Designing a minibinder for Schistosoma dynein light chain

The target was a dynein light chain from the parasitic flatworm Schistosoma. Its binding site spanned a helix, neighboring strands rich in aromatic residues, and the adjoining loops.

Target sequence: MENSKEKMEKMEHYAVEVTLEAMDQCTSHDSIADYIEKIFNTTYSGSWHCKVGKSFGSFDSYDSEYFFHYYIGNLAVFLYKSKQSTSLI

The starting design was a helical minibinder of 76 residues: GPSGRPPTPEEAAERERLEAQLEALQGRIQEEQQEQYARAAAKGTPTAEDVVRYLSEPEELQEEYREIFQRLAALQ

Computed backbone of the complex, before any changes:
């Protein structure tokens, strides 16, 4: 009953952990985004993308259930899973 | 859907309205989260647990943001 909500909360917590780690290891928004994206692609299935320091706009197709958006200080983070491309072929 | 077809006028208007709402919400959420982050940072480097708590505290704004975002995703 609580598994789906609990899983998403844990995943968001991990995203924040990785973001704080990236901010400590990297100095540019692009390198922070790359750091987070690499970790999520390694840790979770699917194709993950991260954007840092950008305002939200239209993105390519994405899975609305696996989308995280948050601020740490002035740093805006958008981390999301793309829709499964194999279902489009 | 968006299989290379242009959106209908109704779809384009809905997308623009939702994007404007989302931008306004982002500004409100950002202001609240920046204040909470600054308070935590004054005590030392915030932990991930501290930050996650701040992200959840404006719960009504976060839920509204998620709802609008899901509607935009459905218009893709």
């Amino acid at each position: 009953m609580e598994n789906s909500k609990e899983k998403m909360e844990k995943m968001e917590h991990y995203a924040v952990e990785v973001t704080l780690e990236a901010m400590d290891q990297c100095t540019s928004h692009d390198s922070i985004a790359d750091y987070i994206e690499k970790i999520f692609n390694t840790t979770y299935s699917g194709s993950w993308h991260c954007k840092v320091g950008k305002s939200f706009g239209s993105f390519d197709s994405y899975d609305s259930e696996y989308f995280f958006h948050y601020y740490i200080g002035n740093l805006a983070v958008f981390l999301y899973k793309s829709k499964q491309s194999t279902s489009l072929i | 859907g968006p299989s290379g077809r242009p959106p209908t006028p109704e779809e384009a208007a809905e997308r623009e309205r939702l994007e404007a709402q989302l931008e306004a919400l982002q500004g409100r959420i950002q202001e609240e989260q920046q204040e909470q982050y600054a308070r935590a940072a004054a005590k030392g480097t915030p932990t991930a647990e501290d930050v996650v708590r701040y992200l959840s505290e404006p719960e009504e704004l976060q839920e509204e943001y998620r709802e609008i975002f899901q509607r935009l995703a459905a218009l893709q």

All structures and binding outcomes here were computed rather than measured.

The first mutant changed glutamine 34 to asparagine, valine 52 to serine and glutamine 76 to methionine. Honestly, the prediction looked like a wash. Asn34 kept the hydrogen bond to target Asn74, and Met76 still lay against target Tyr62, while the smaller Ser52 only grazed target His13 and Val16. The starting design stayed.

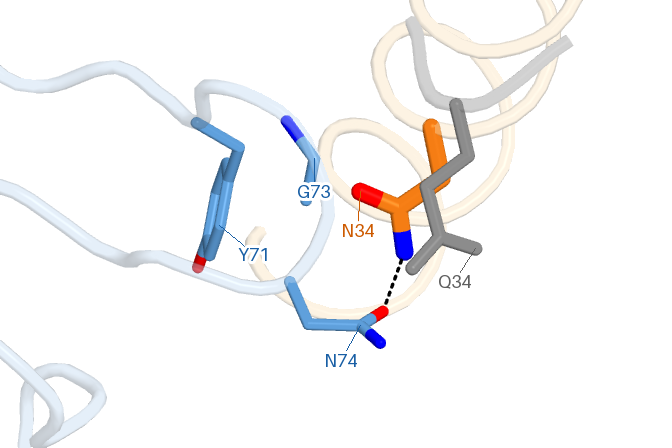
Glutamine 34 to asparagine, with the old side chain in gray, the new one in orange, and target Tyr71, Gly73 and Asn74 in blue. Dashes in these pictures mark polar contacts in a single prediction; the text counts only contacts that most of the models share.

A mutant with glutamine 26 to arginine and tyrosine 37 to glutamine, both in helix 1, was predicted to bind less avidly than the starting design. Gln26 had rested on target Phe56 and His69, and Tyr37 on target Ile72 and Gly73. The mutant could not be placed reliably on the target, so there were no new contacts to explain the result.

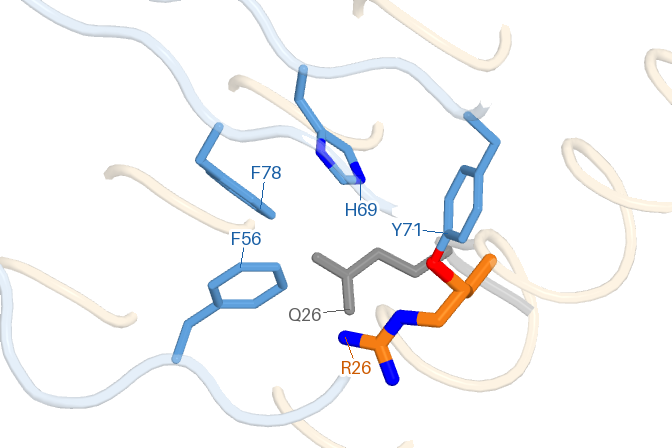
Glutamine 26 to arginine, near target Phe56, His69 and Tyr71.

Carrying glutamine 26 to aspartate alone, the binder was expected to attach far more firmly. Asp26 gave up contact with target Phe56 but hydrogen-bonded to target His69 and Tyr71, while binder Tyr65 lost its own bond to that histidine. A short carboxylate probably suited this spot because both target side chains can donate hydrogen bonds. This became the best design so far.

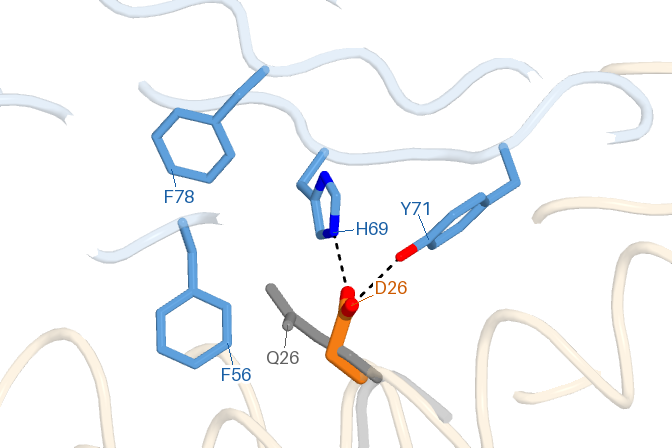
Glutamine 26 to aspartate, near target Phe56, His69 and Tyr71.

The predicted effect of serine 56 to arginine, tyrosine 65 to phenylalanine and glutamine 70 to phenylalanine was an improvement. Two positions without steady contacts found partners: Arg56 in helix 2 reached target Glu9, and Phe70 in helix 3 met target Phe67. Phe65 added target Phe56 to its contacts with target Phe67 and His69. Charge attraction and aromatic packing may both have helped, though their shares could not be separated. All three mutations were carried forward.

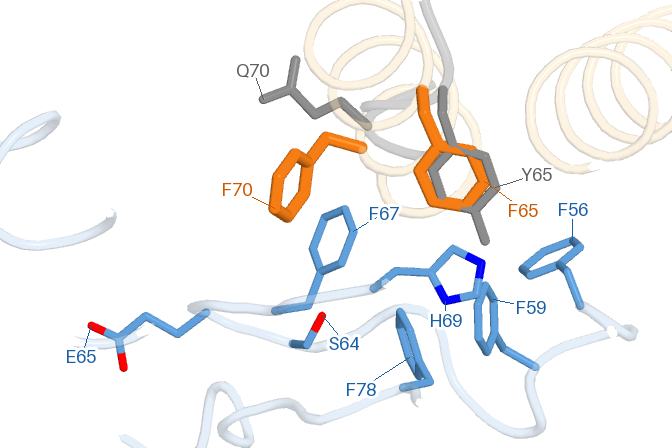
Tyrosine 65 and glutamine 70 to phenylalanine, with target Phe56, Phe67 and His69.

Together, alanine 48 to leucine, arginine 56 to isoleucine and arginine 66 to asparagine greatly underperformed the best design so far in the prediction. Leu48 still touched target Glu17, and position 56 shifted from target Glu9 to Glu12. Asn66 lacked arginine's hydrogen bond to the backbone of target Phe67, and binder Val51 came off target Ile72. Removing a positive charge beside the target's glutamates may have added to the cost.

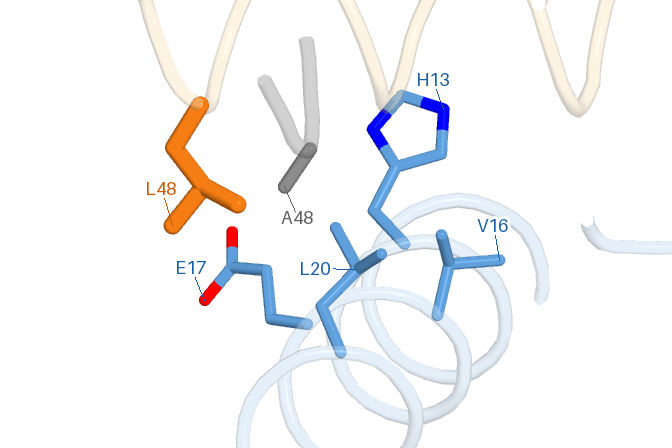
Alanine 48 to leucine, beside target His13, Val16, Glu17 and Leu20.

The binder was next changed by valine 51 to isoleucine and leucine 55 to isoleucine, and stronger predicted binding followed. Both sat in helix 2. Ile51 kept target Val16 and Ile72 and also reached Leu20, while Ile55 kept target Tyr70 and added Glu12. An extra carbon at one position and different branching at the other plausibly fitted the space between the target's helix and strand better. Both mutations were kept.

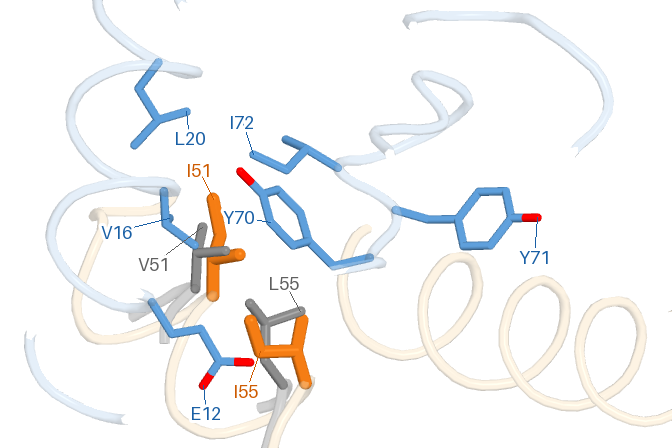
Valine 51 and leucine 55 to isoleucine, among target Glu12, Val16, Leu20, Tyr70 and Ile72.

The leucine 22 to asparagine mutant looked like a step backward in predicted binding. Leu22, in helix 1, had leaned on target Phe56, whereas Asn22 found no lasting partner, and several helix 3 contacts slipped too. A small polar amide was probably a poor cover for an aromatic ring.

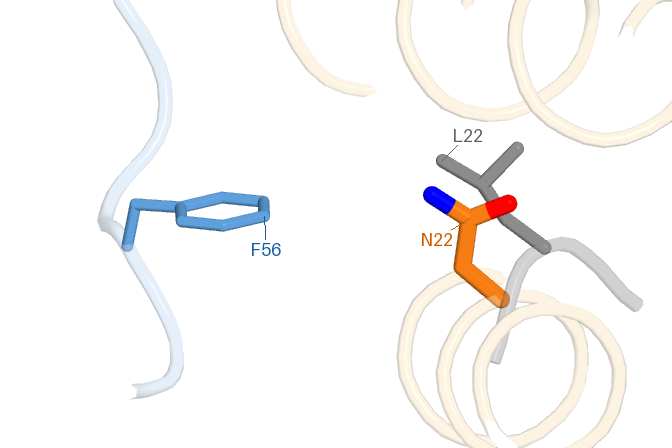
Leucine 22 to asparagine, next to target Phe56.

The glutamate 23 to alanine mutant was predicted to bind about as well as the best design so far. Neither side chain at this helix 1 position engaged the target steadily, which likely explained the indifference. The mutation was not kept.

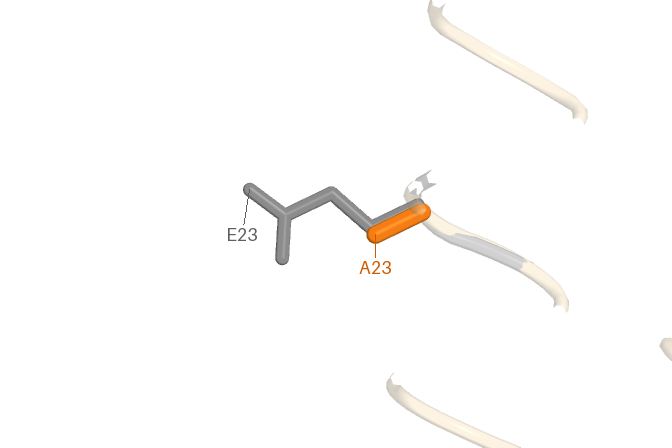
Glutamate 23 to alanine, with no target residue close enough to show.

With glutamine 30 to serine, valine 52 to arginine and phenylalanine 69 to leucine, the binder was expected to attach about as firmly as before. Ser30 still met target Tyr71, and Arg52 held target His13 but not Val16. Leu69 kept target Phe67 and traded Phe56, Ser61 and Phe78 for Tyr62, to which its backbone made a hydrogen bond. Gains and losses may have canceled, and the best design so far stood.

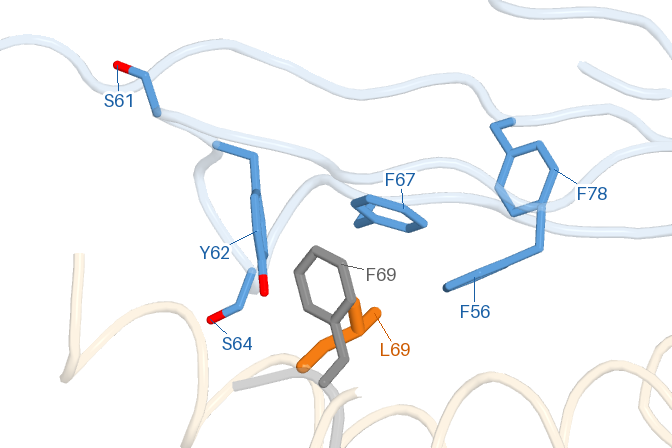
Phenylalanine 69 to leucine, among target Phe56, Tyr62, Phe67 and Phe78.

The computed effect of tyrosine 37 to leucine and arginine 56 to histidine was a large reduction in binding. Leu37 retained target Ile72 but lost Gly73. Arg56 had by now been making a salt bridge with target Glu12 and a hydrogen bond to the backbone of target Glu9. Histidine, shorter and mostly neutral, touched both but hydrogen-bonded only to Glu12. Either mutation could have been responsible.

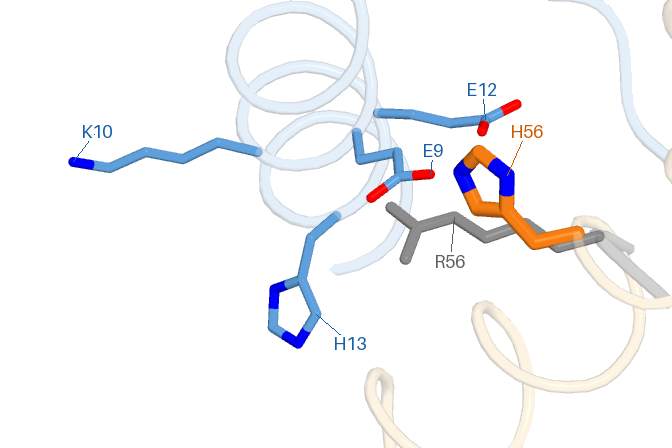
Arginine 56 to histidine, near target Glu9, Glu12 and His13.

The combination of isoleucine 55 to histidine, glutamine 62 to arginine and phenylalanine 70 to tryptophan fell far short of the best design so far in predicted binding. His55 kept target Tyr70 but lost Glu12, and Trp70 moved from target Phe67 to Ser64. Position 62, previously unengaged, formed a salt bridge with target Glu12 as binder Arg56 lost its own. The new bridge thus seemed merely to replace an old one while packing suffered.

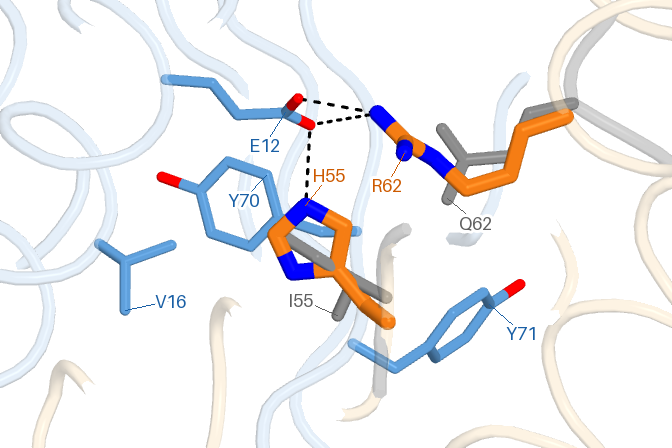
Isoleucine 55 to histidine and glutamine 62 to arginine, with target Glu12, Val16 and Tyr70.

Helix 1 was then changed by aspartate 26 to leucine, glutamine 34 to serine and tyrosine 37 to leucine, and predicted binding fell sharply. Leu26 lay against target Phe56 and His69 but could not supply aspartate's hydrogen bonds. Ser34 lost the bond to target Asn74, and Leu37 only brushed target Ile72 and Gly73. The helix appeared to loosen at several points at once.

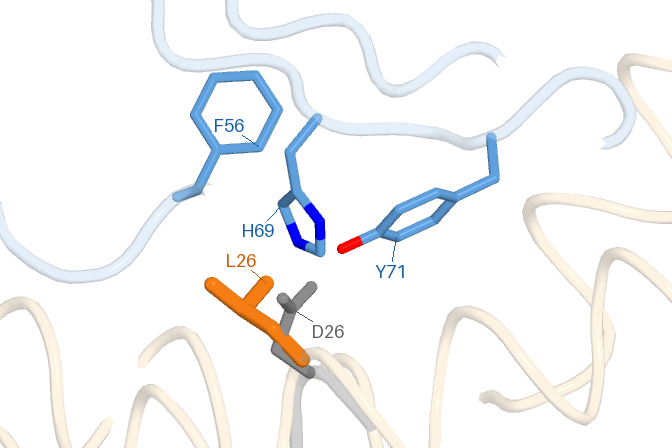
Aspartate 26 to leucine, near target Phe56, His69 and Tyr71.

Frankly, the mutant with aspartate 26 to alanine, glutamine 30 to glutamate and isoleucine 55 to leucine looked like a big step backward in the prediction. Glu30 still contacted target Tyr71, and Leu55 still contacted target Glu12 and Tyr70. Ala26, however, scarcely reached target His69 and Tyr71. The missing hydrogen bonds were the likeliest cause, although this mutant did not isolate them.

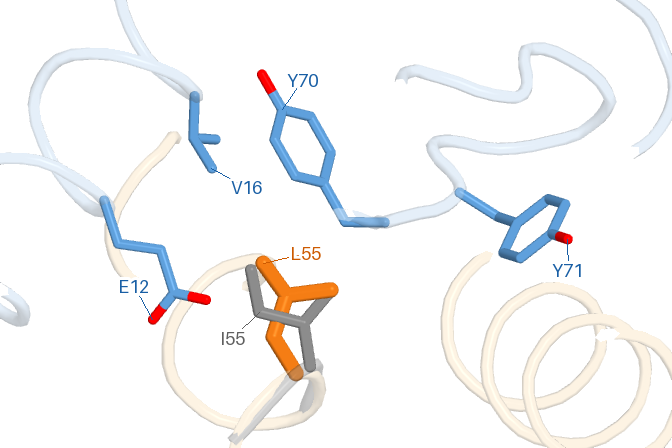
Isoleucine 55 to leucine, beside target Glu12, Val16 and Tyr70.

A mutant with glutamine 30 to methionine and phenylalanine 65 to tyrosine was predicted to bind about as avidly as the best design so far. Met30 took over glutamine's contact with target Tyr71, and Tyr65 kept target Phe67 and His69 while losing Phe56. Either ring seemed acceptable at position 65, and neither mutation was adopted.

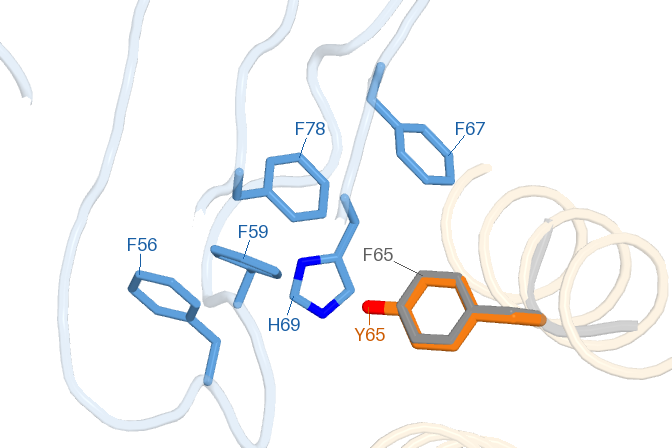
Phenylalanine 65 to tyrosine, among target Phe56, Phe67 and His69.

Carrying tyrosine 54 to tryptophan and phenylalanine 69 to asparagine, the binder was expected to attach less firmly. Tyr54 had only skimmed the target, and Trp54 made no consistent contact. Phe69 had nestled among target Phe56, Ser61, Phe67 and Phe78, whereas Asn69 made just glancing contact with target Tyr62 and Phe67. Uncovering that aromatic patch probably mattered more.

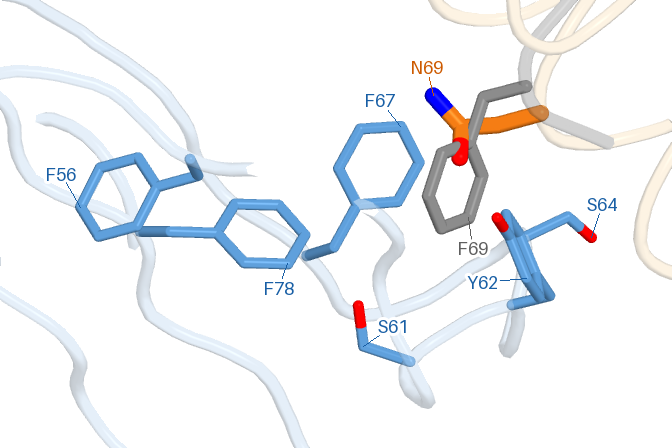
Phenylalanine 69 to asparagine, among target Phe56, Tyr62, Phe67 and Phe78.

The predicted effect of leucine 22 to methionine and glutamine 76 to arginine was a reduction in binding. Met22 still covered target Phe56, but Arg76, at the end of helix 3, lost glutamine's contact with target Tyr62, and binder Phe69 left target Ser61. Those losses may explain the decline, though a poorer fit by methionine could not be excluded.

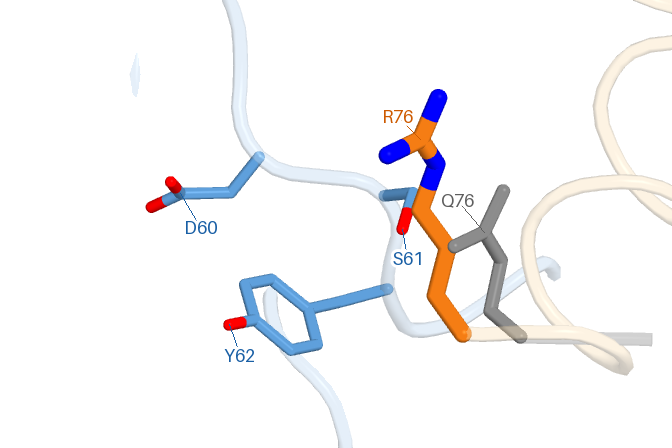
Glutamine 76 to arginine, near target Asp60, Ser61 and Tyr62.

The best design overall combined Asp26, Ile51, Ile55, Arg56, Phe65 and Phe70. It had a confidently modeled interface and was predicted to bind far better than the start.

Final sequence: GPSGRPPTPEEAAERERLEAQLEALDGRIQEEQQEQYARAAAKGTPTAEDIVRYIREPEELQEEFREIFFRLAALQ

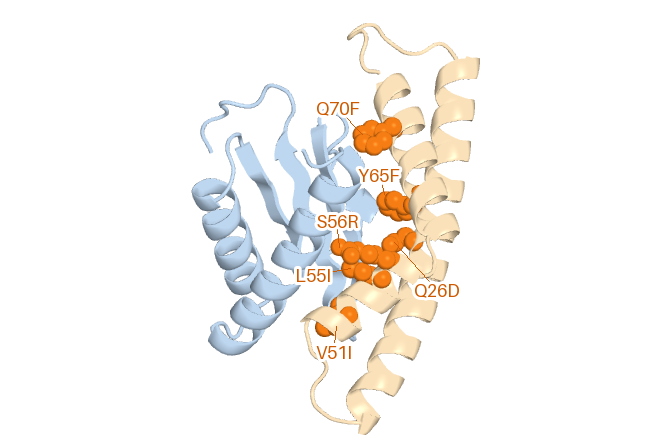
The final complex, with the target in pale blue, the binder in pale orange and the mutated side chains as orange spheres.

Against this target, the predictions favored aspartate at binder position 26, hydrogen-bonded to target His69 and Tyr71, the only gain traced to a single mutation. Elsewhere on helix 1, they favored leucine at 22 against target Phe56 and, less certainly, tyrosine at 37 over target Ile72 and Gly73. On helix 2, they favored isoleucines at 51 and 55, facing target Val16, Leu20, Tyr70 and Ile72, with arginine at 56 beside target Glu9 and Glu12. On helix 3, they favored aromatic rings at 65, 69 and 70 around target Phe67, although leucine at 69 was tolerated in one combination.

Binder positions 23, 30 and 52 appeared more forgiving. The predictions argued against asparagine at 22 and, on the evidence of combined mutations, against giving up Asp26 or Arg56 or placing polar side chains at 55 or 69.